Client: The target is a NUDIX domain from Arachnia propionica, with this sequence: MTQTSPARKAVRALLVNGRDELLLIHWEDPLDGHEILEPPGGAVEPDESLEAALLRETAEETGWDIQLCGTPRPHFRKTTWADQTYEGTEWFCLARPLTAGQQTLETYERPWFRGVEWVPIDHLHVSQIPLEPPHLVSVLKDVMGQSPESTGGSLS

The starting design is a 63-residue minibinder: LEEEVAYYDRAIKLVEVRMAQKAEEMEKAEGEEQQLLKRQLRNLQKVKDEYEEDRDAYRELLQ

Structure prediction before any mutation:
């Protein structure tokens, strides 16, 4: 196993619209060309709440402003990207779009960015591009079908 | 857990398809392009190995 980051806090927004489509970012790895579909998200900055990171990362990567639904839920993730392996717990939160349309994207790694796609949830299991994490469907079911007594979304 | 194994098996299959495409391209390529494709195949093998490791961990939990 390659180097893992120290106790990495990271967040992922599960942004679902009124047509039951999940917003995913299509990336192509710069070093090996493998492609993935993953929810918008990334590392939590110093002194940033999980909620603030979710809003910031989603806007930065997709141009969408979002409303968070429920409590972020922890799920393990291990992934290899650009010849680095990351492993740890990421916090996934259901979200809804707040605006009628996508804002202009300001910062992207254009050679590796392939687009933002609304993928029908019932098509995720037959995606022709690997989902990240591969068990994303299970994570989505957890956040969408959550029980009121769930404590999986505890912050910090 | 059986669902997680299936999700990882699909991810592995998709990486294998990509690797086969790269291998075909490598047979036709020369020079710098061929060396790039060789590097990409090695990195894809690493990605596949990591998915297999995770799938096998889920399989172990089923026992």
């Amino acid at each position: 196993m390659t180097q893992t980051s120290p106790a990495r806090k990271a967040v992922r927004a599960l942004l679902v619209n009124g047509r039951d489509e999940l917003l995913l970012i299509h990336w192509e790895d710069p070093l090996d060309g493998h492609e993935i579909l993953e929810p918008p998200g990334g590392a939590v900055e110093p002194d940033e709440s999980l909620e603030a990171a979710l809003l910031r990362e989603t806007a930065e990567e997709t141009g969408w402003d979002i409303q968070l639904c429920g409590t972020p839920r922890p799920h393990f993730r291990k992934t290899t990207w650009a010849d680095q392996t990351y492993e740890g717990t990421e916090w996934f939160c259901l979200a809804r779009p707040l605006t009628a349309g996508q804002q202009t994207l300001e910062t992207y790694e254009r050679p590796w960015f392939r687009g933002v796609e609304w993928v029908p949830i019932d098509h995720l299991h037959v995606s022709q591009i690997p989902l990240e994490p591969p068990h994303l469907v299970s994570v989505l079911k957890d956040v969408m079908g959550q029980s009121p007594e769930s404590t999986g979304g505890s912050l910090s | 857990l059986e669902e997680e194994v299936a999700y990882y098996d699909r991810a592995i299959k998709l990486v294998e398809v990509r690797m086969a495409q790269k291998a075909e391209e490598m047979e036709k390529a020369e020079g710098e392009e061929q060396q790039l494709l060789k590097r990409q195949l090695r990195n894809l093998q690493k990605v596949k190995d990591e998915y297999e490791e995770d799938r096998d961990a889920y399989r172990e939990l089923l026992q």

How does it sit on the target?

Consultant: The predictions give it no reliable placement, so none of its contacts can be trusted. All structures and effects here come from computation, with no experimental measurement behind them. Each trial is compared with the parent sequence, meaning the best design so far.

Client: What does Q40L do, in the binder's second helix?

Consultant: Q40 has no dependable partner, and the swap ranks lower. With leucine, the binder's placement remains uncertain.

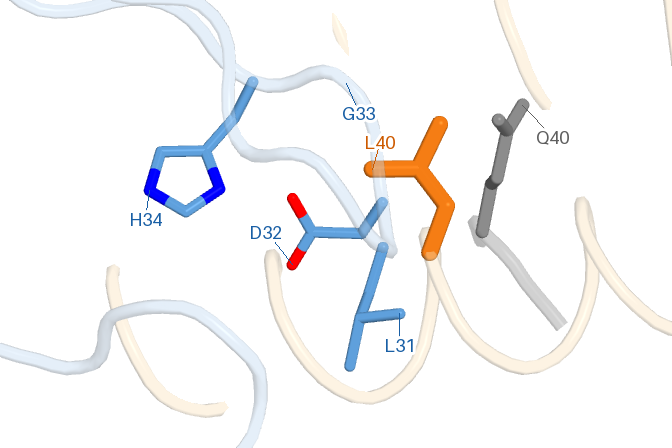
Q40L near target residues L31 to H34, with the old side chain gray, the new one orange and the target's residues blue. The close-ups each come from a single predicted structure, whose polar contacts are dashed; the text goes by what most predictions agree on, which may be fewer bonds.

Client: And N43D with E53Q, on the same helix?

Consultant: Neither original residue has an established contact. The pair ranks lower, and moving the negative charge along the helix yields no clear binding mode.

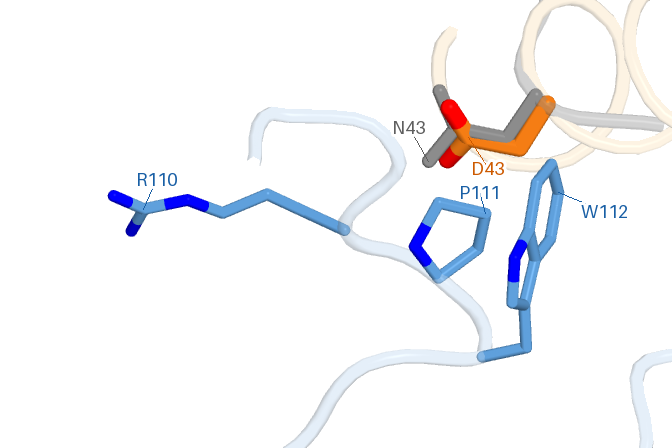
N43D near target R110, P111 and W112, with the old binder laid onto the new pose.

Client: What about L44Y, also in the second helix?

Consultant: What L44 touches is unknown at this stage. Tyrosine ranks lower, and the larger ring finds no definite site.

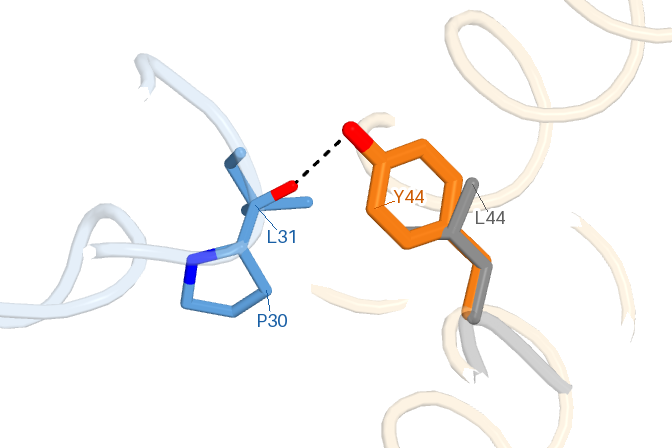
L44Y near target P30 and L31, with the old binder superimposed on the new pose.

Client: Suppose the glutamine at 40 is shortened, with Q40N?

Consultant: From the same unplaced Q40, this ranks lower too. Asparagine keeps the amide, but the pose is too uncertain to suggest a reason.

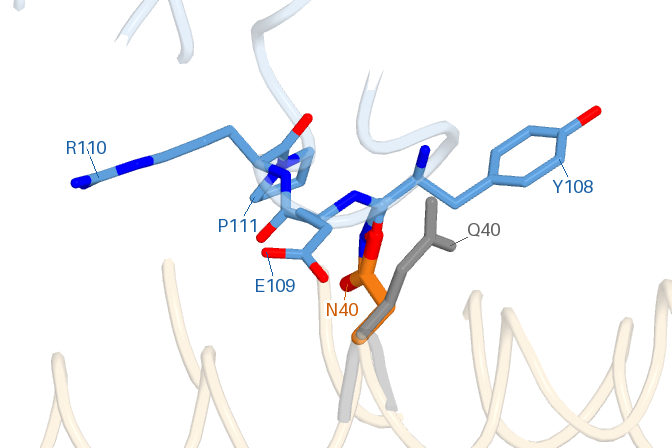
Q40N near target Y108 to P111, with the old binder laid onto the new pose.

Client: How about E3L in the first helix, together with L44R?

Consultant: Neither E3 nor L44 has a known partner yet. The combination ranks lower, again without a settled pose, and the two effects cannot be separated.

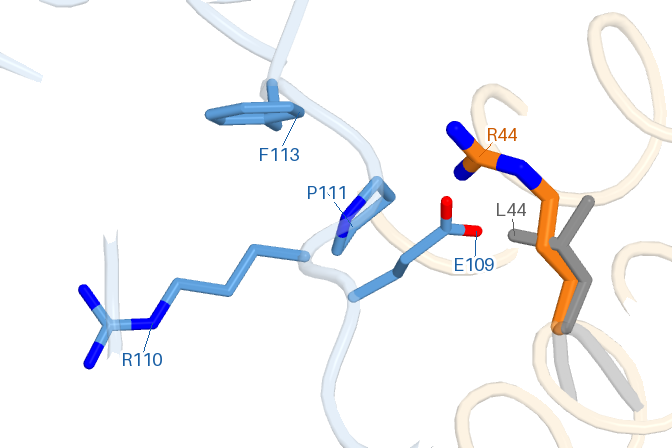
L44R near target E109, R110, P111 and F113, with the old binder overlaid on the new pose.

Client: And E4G, near the start of the first helix?

Consultant: E4 has no reliable contact, and glycine ranks lower. Glycine tends to loosen helices, though with the binder still unplaced that is only a guess.

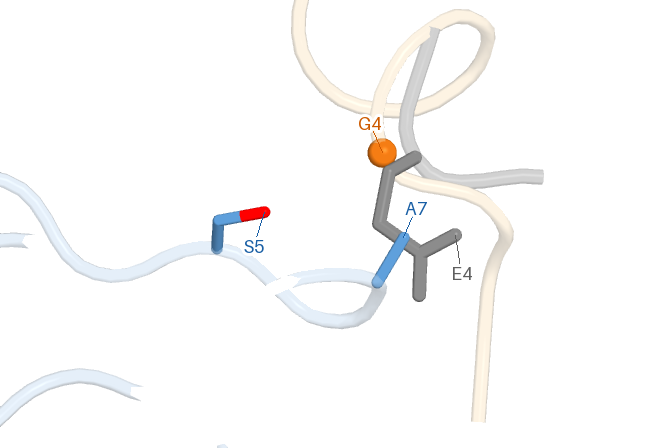
E4G near target S5 and A7, with the old binder laid onto the new pose.

Client: What happens with D54Q, in the second helix?

Consultant: D54 likewise lacks a defined partner. This swap ranks far higher and enters the parent sequence. The binder now has a credible pose, with Q54 lying against the target's strand residue K78 and hydrogen bonding to its backbone. The longer, neutral side chain probably reaches the strand more easily, and its amide can donate a hydrogen bond, which aspartate cannot.

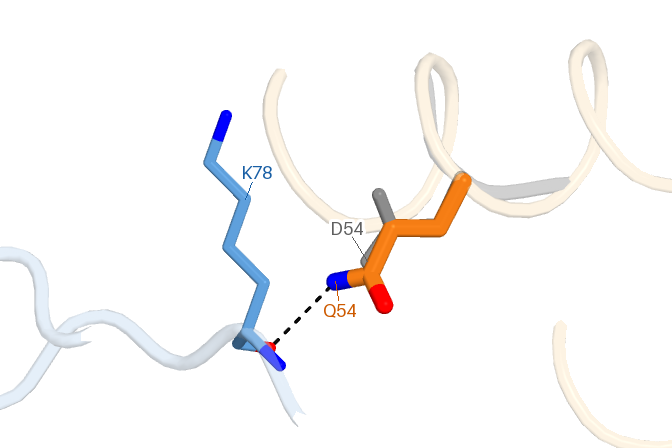
D54Q beside target K78.

Client: What about R18Y, in the first helix?

Consultant: R18 hydrogen bonds to the backbone of target G33. Tyrosine is predicted to destabilize the complex. The binder adopts a different pose, where Y18 touches target L50 and W91 and hydrogen bonds to E51. These contacts apparently do not make up for the arrangement lost.

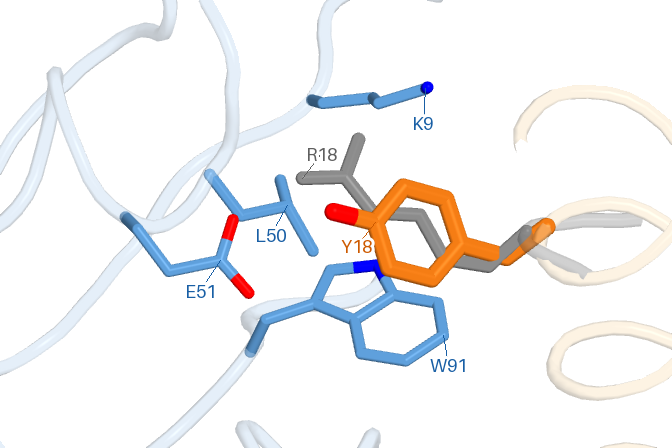
R18Y near target K9, L50, E51 and W91, with the old binder superimposed on the new pose.

Client: And Y7H, on that same helix?

Consultant: Y7 rests against target H135 and V137. Histidine ranks lower. It keeps both neighbors and adds P134, so the contacts alone do not explain the drop.

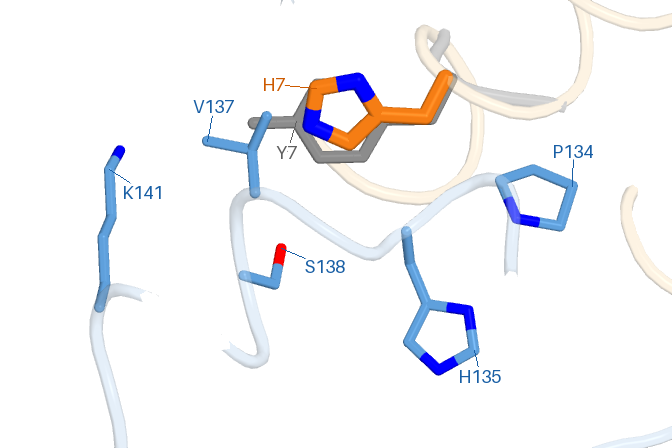
Y7H among target P134, H135, V137, S138 and K141.

Client: How does N43S fare?

Consultant: N43 touches D32 in a target loop. Serine is predicted to stabilize the complex and is kept. It stays against D32 and adds a hydrogen bond, while binder K46 now meets target T80. The short hydroxyl side chain seems well placed for that carboxylate.

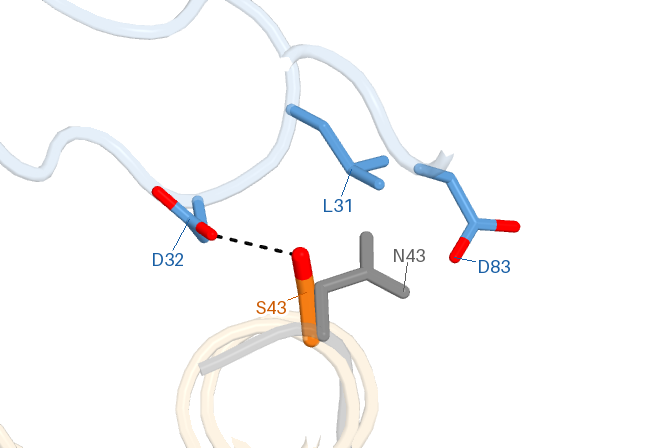
N43S with target L31, D32 and D83.

Client: What about L14Y and E50N together, one on each helix?

Consultant: L14 lies against target Q128 and P130, and E50 forms a salt bridge with target K78. The pair ranks higher, so both join the parent sequence. Y14 sits against target H34 and P130 and hydrogen bonds to the backbone of E35. N50 stays against K78, trading the salt bridge for a backbone hydrogen bond, and binder K46 shifts from target T80 to D83. The new backbone bonds may explain the gain, but neither swap can be credited alone.

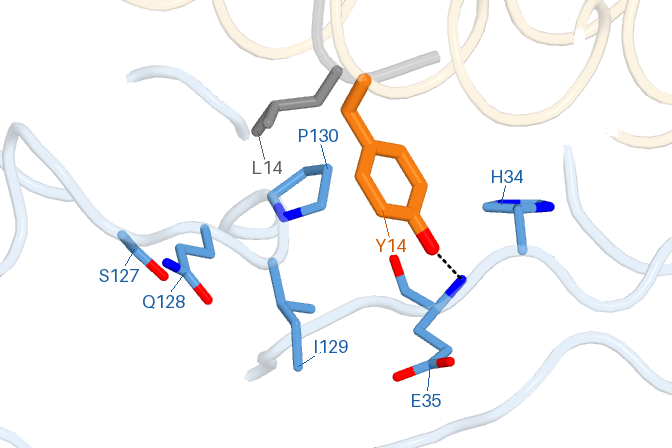
L14Y with target H34, E35 and S127 to P130.

Client: What does Y7H do in this parent sequence?

Consultant: Y7 now covers target P134, H135 and V137. This time the ranking is essentially unchanged, and the parent keeps tyrosine. H7 touches target H125 and P134, while binder A11 moves from P134 to P130. The new contacts may offset those lost.

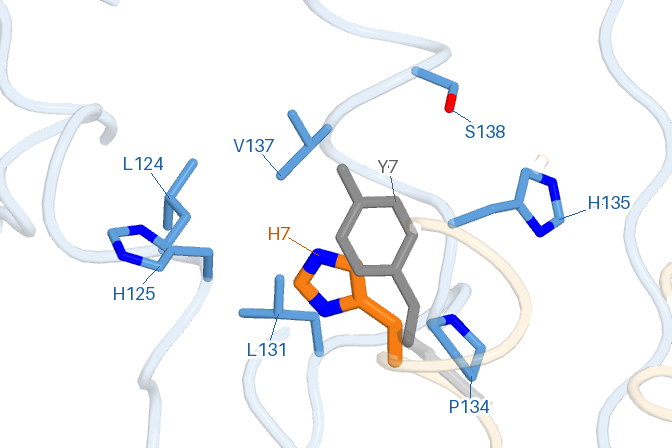
Y7H with target H125, P134, H135, V137 and their neighbors.

Client: And V15I combined with R18Y?

Consultant: V15, in the first helix, has no consistent partner, while R18 now forms a salt bridge with target E35. Together the swaps rank far lower. I15 reaches target H34, Y18 lies against G33 and H34 and bonds to the D32 backbone, and binder S43 touches target L31. Losing the salt bridge may outweigh all this, though this trial cannot separate the swaps.

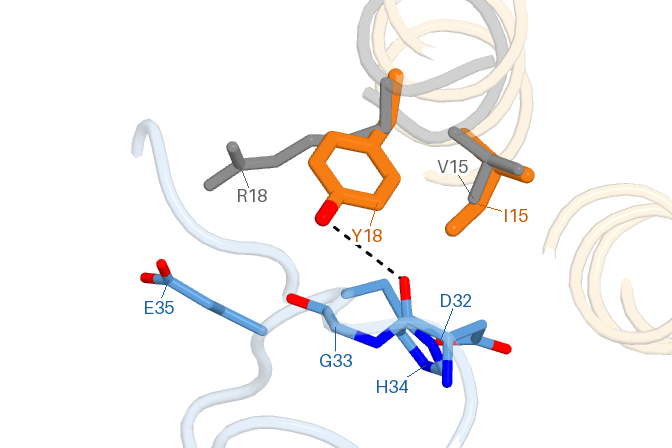
R18Y and V15I beside target D32 to E35.

Client: What about R18Y alone, replacing that same partner of target E35?

Consultant: It is predicted to destabilize the complex greatly, so the drop does not need V15I. Y18 still lies against target G33 and H34 and bonds to the backbones of D32 and G33, while binder Y7 loses target H135. Arginine's reach and charge seem to suit this acidic stretch better than a ring does.

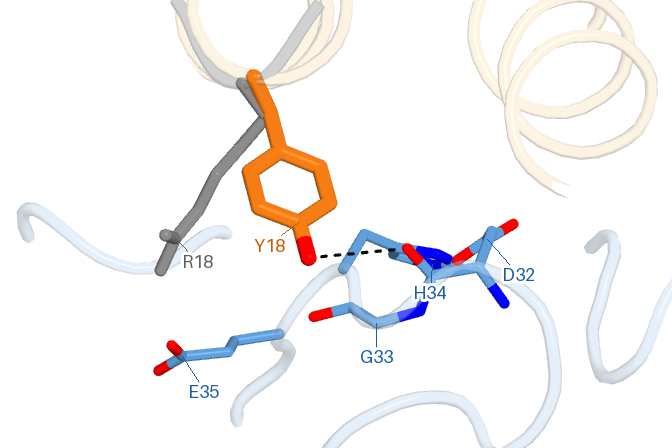
R18Y beside target D32, G33, H34 and E35.

Client: What does Y14E do?

Consultant: Y14 spans target H34 and P130 and bonds to the E35 backbone. Glutamate ranks far lower, and the binder no longer has a trustworthy pose. It removes the ring and probably brings a negative charge close to E35, either of which could matter.

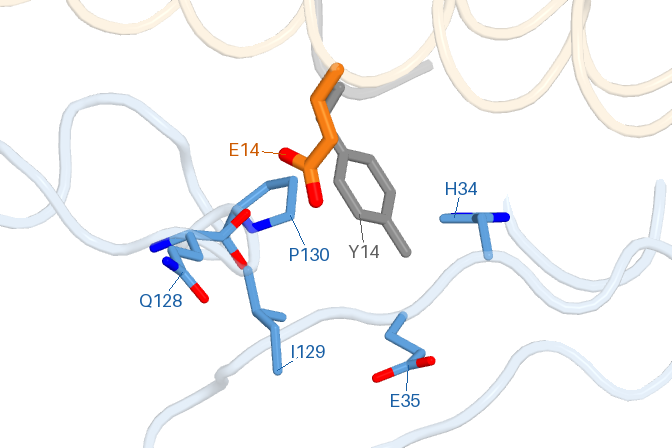
Y14E near target H34, E35 and Q128 to P130, with the variant laid onto the earlier design's pose.

Client: How about Y7H with V15I?

Consultant: Y7 covers target P134, H135 and V137, and V15 has no regular contact. The pair ranks about level with the parent sequence and is not kept. H7 again meets target H125 and P134, and I15 touches H34. Binder A11 moves from target P134 to P130, binder E4 gains H135, and binder S43 gains L31. Since Y7H alone is also neutral here, isoleucine seems to add little.

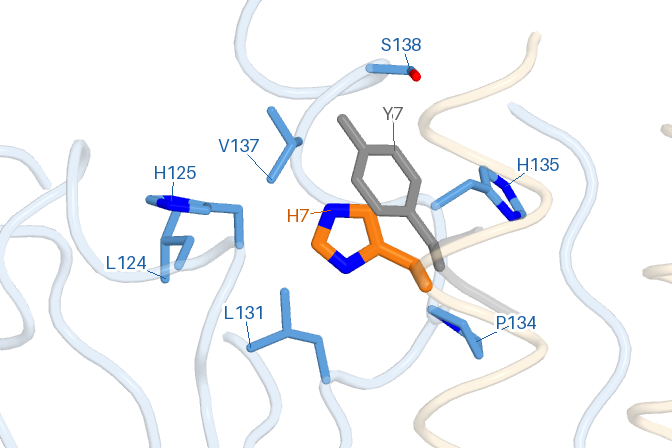
Y7H with target H125, P134, H135, V137 and nearby residues.

Client: And K46H, in the second helix?

Consultant: K46 lies against target D83 and forms a salt bridge with it. Histidine makes no appreciable difference, so lysine stays. H46 hydrogen bonds to D83, and binder R10 gains a bond to the backbone of target S127. A hydrogen bond may be enough at this position.

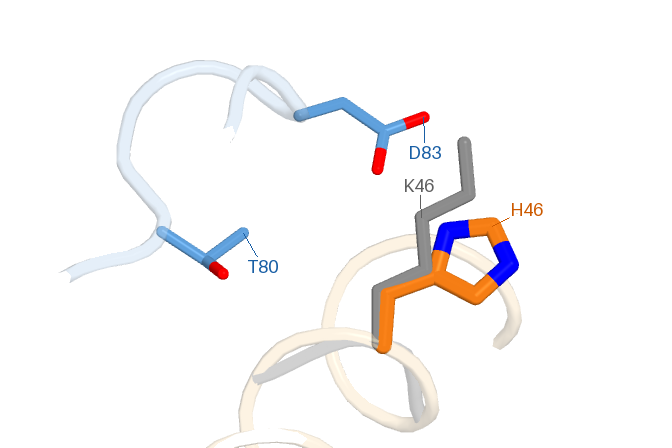
K46H with target T80 and D83.

Client: Which design comes out best overall?

Consultant: The one carrying L14Y, N43S, E50N and D54Q, which ranks far higher than the start and has a confidently predicted interface: LEEEVAYYDRAIKYVEVRMAQKAEEMEKAEGEEQQLLKRQLRSLQKVKDNYEEQRDAYRELLQ

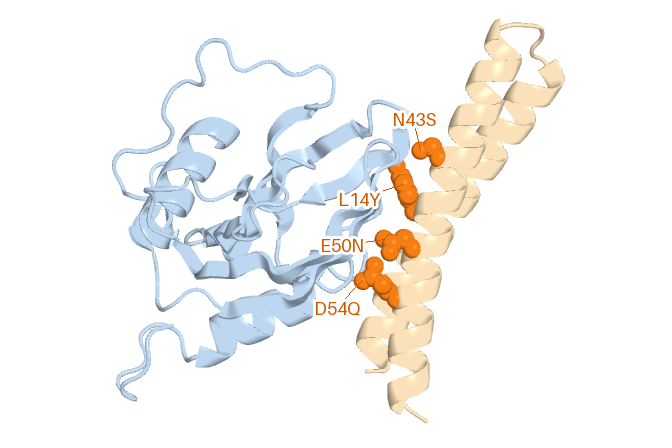
The final complex, with the target pale blue, the binder pale orange and the side chains that differ from the start as orange spheres.

Client: So what does this target want from a binder?

Consultant: The predictions favor two helices offering mixed polar and aromatic contacts. On the second helix, they favor neutral amides bonding to the backbone of target K78: Q54, which brings the clearest gain, and N50, seen only in a paired swap. They also favor a small hydroxyl at 43 for target D32, while either lysine or histidine at 46 serves target D83.

On the first helix, they favor tyrosine at 14, between target H34 and P130, and arginine at 18 for target E35. Binder Y7, Y8, A11 and Y51 gather around target P134, and binder E3 and E53 form salt bridges with target K141 and K78, though most of these positions are untested in this pose.

The predictions argue against glutamate at 14, tyrosine at 18 and a return to aspartate at 54. Histidine at 7 is neutral at best, and extra contacts, like that of isoleucine at 15, do not by themselves make a design rank higher.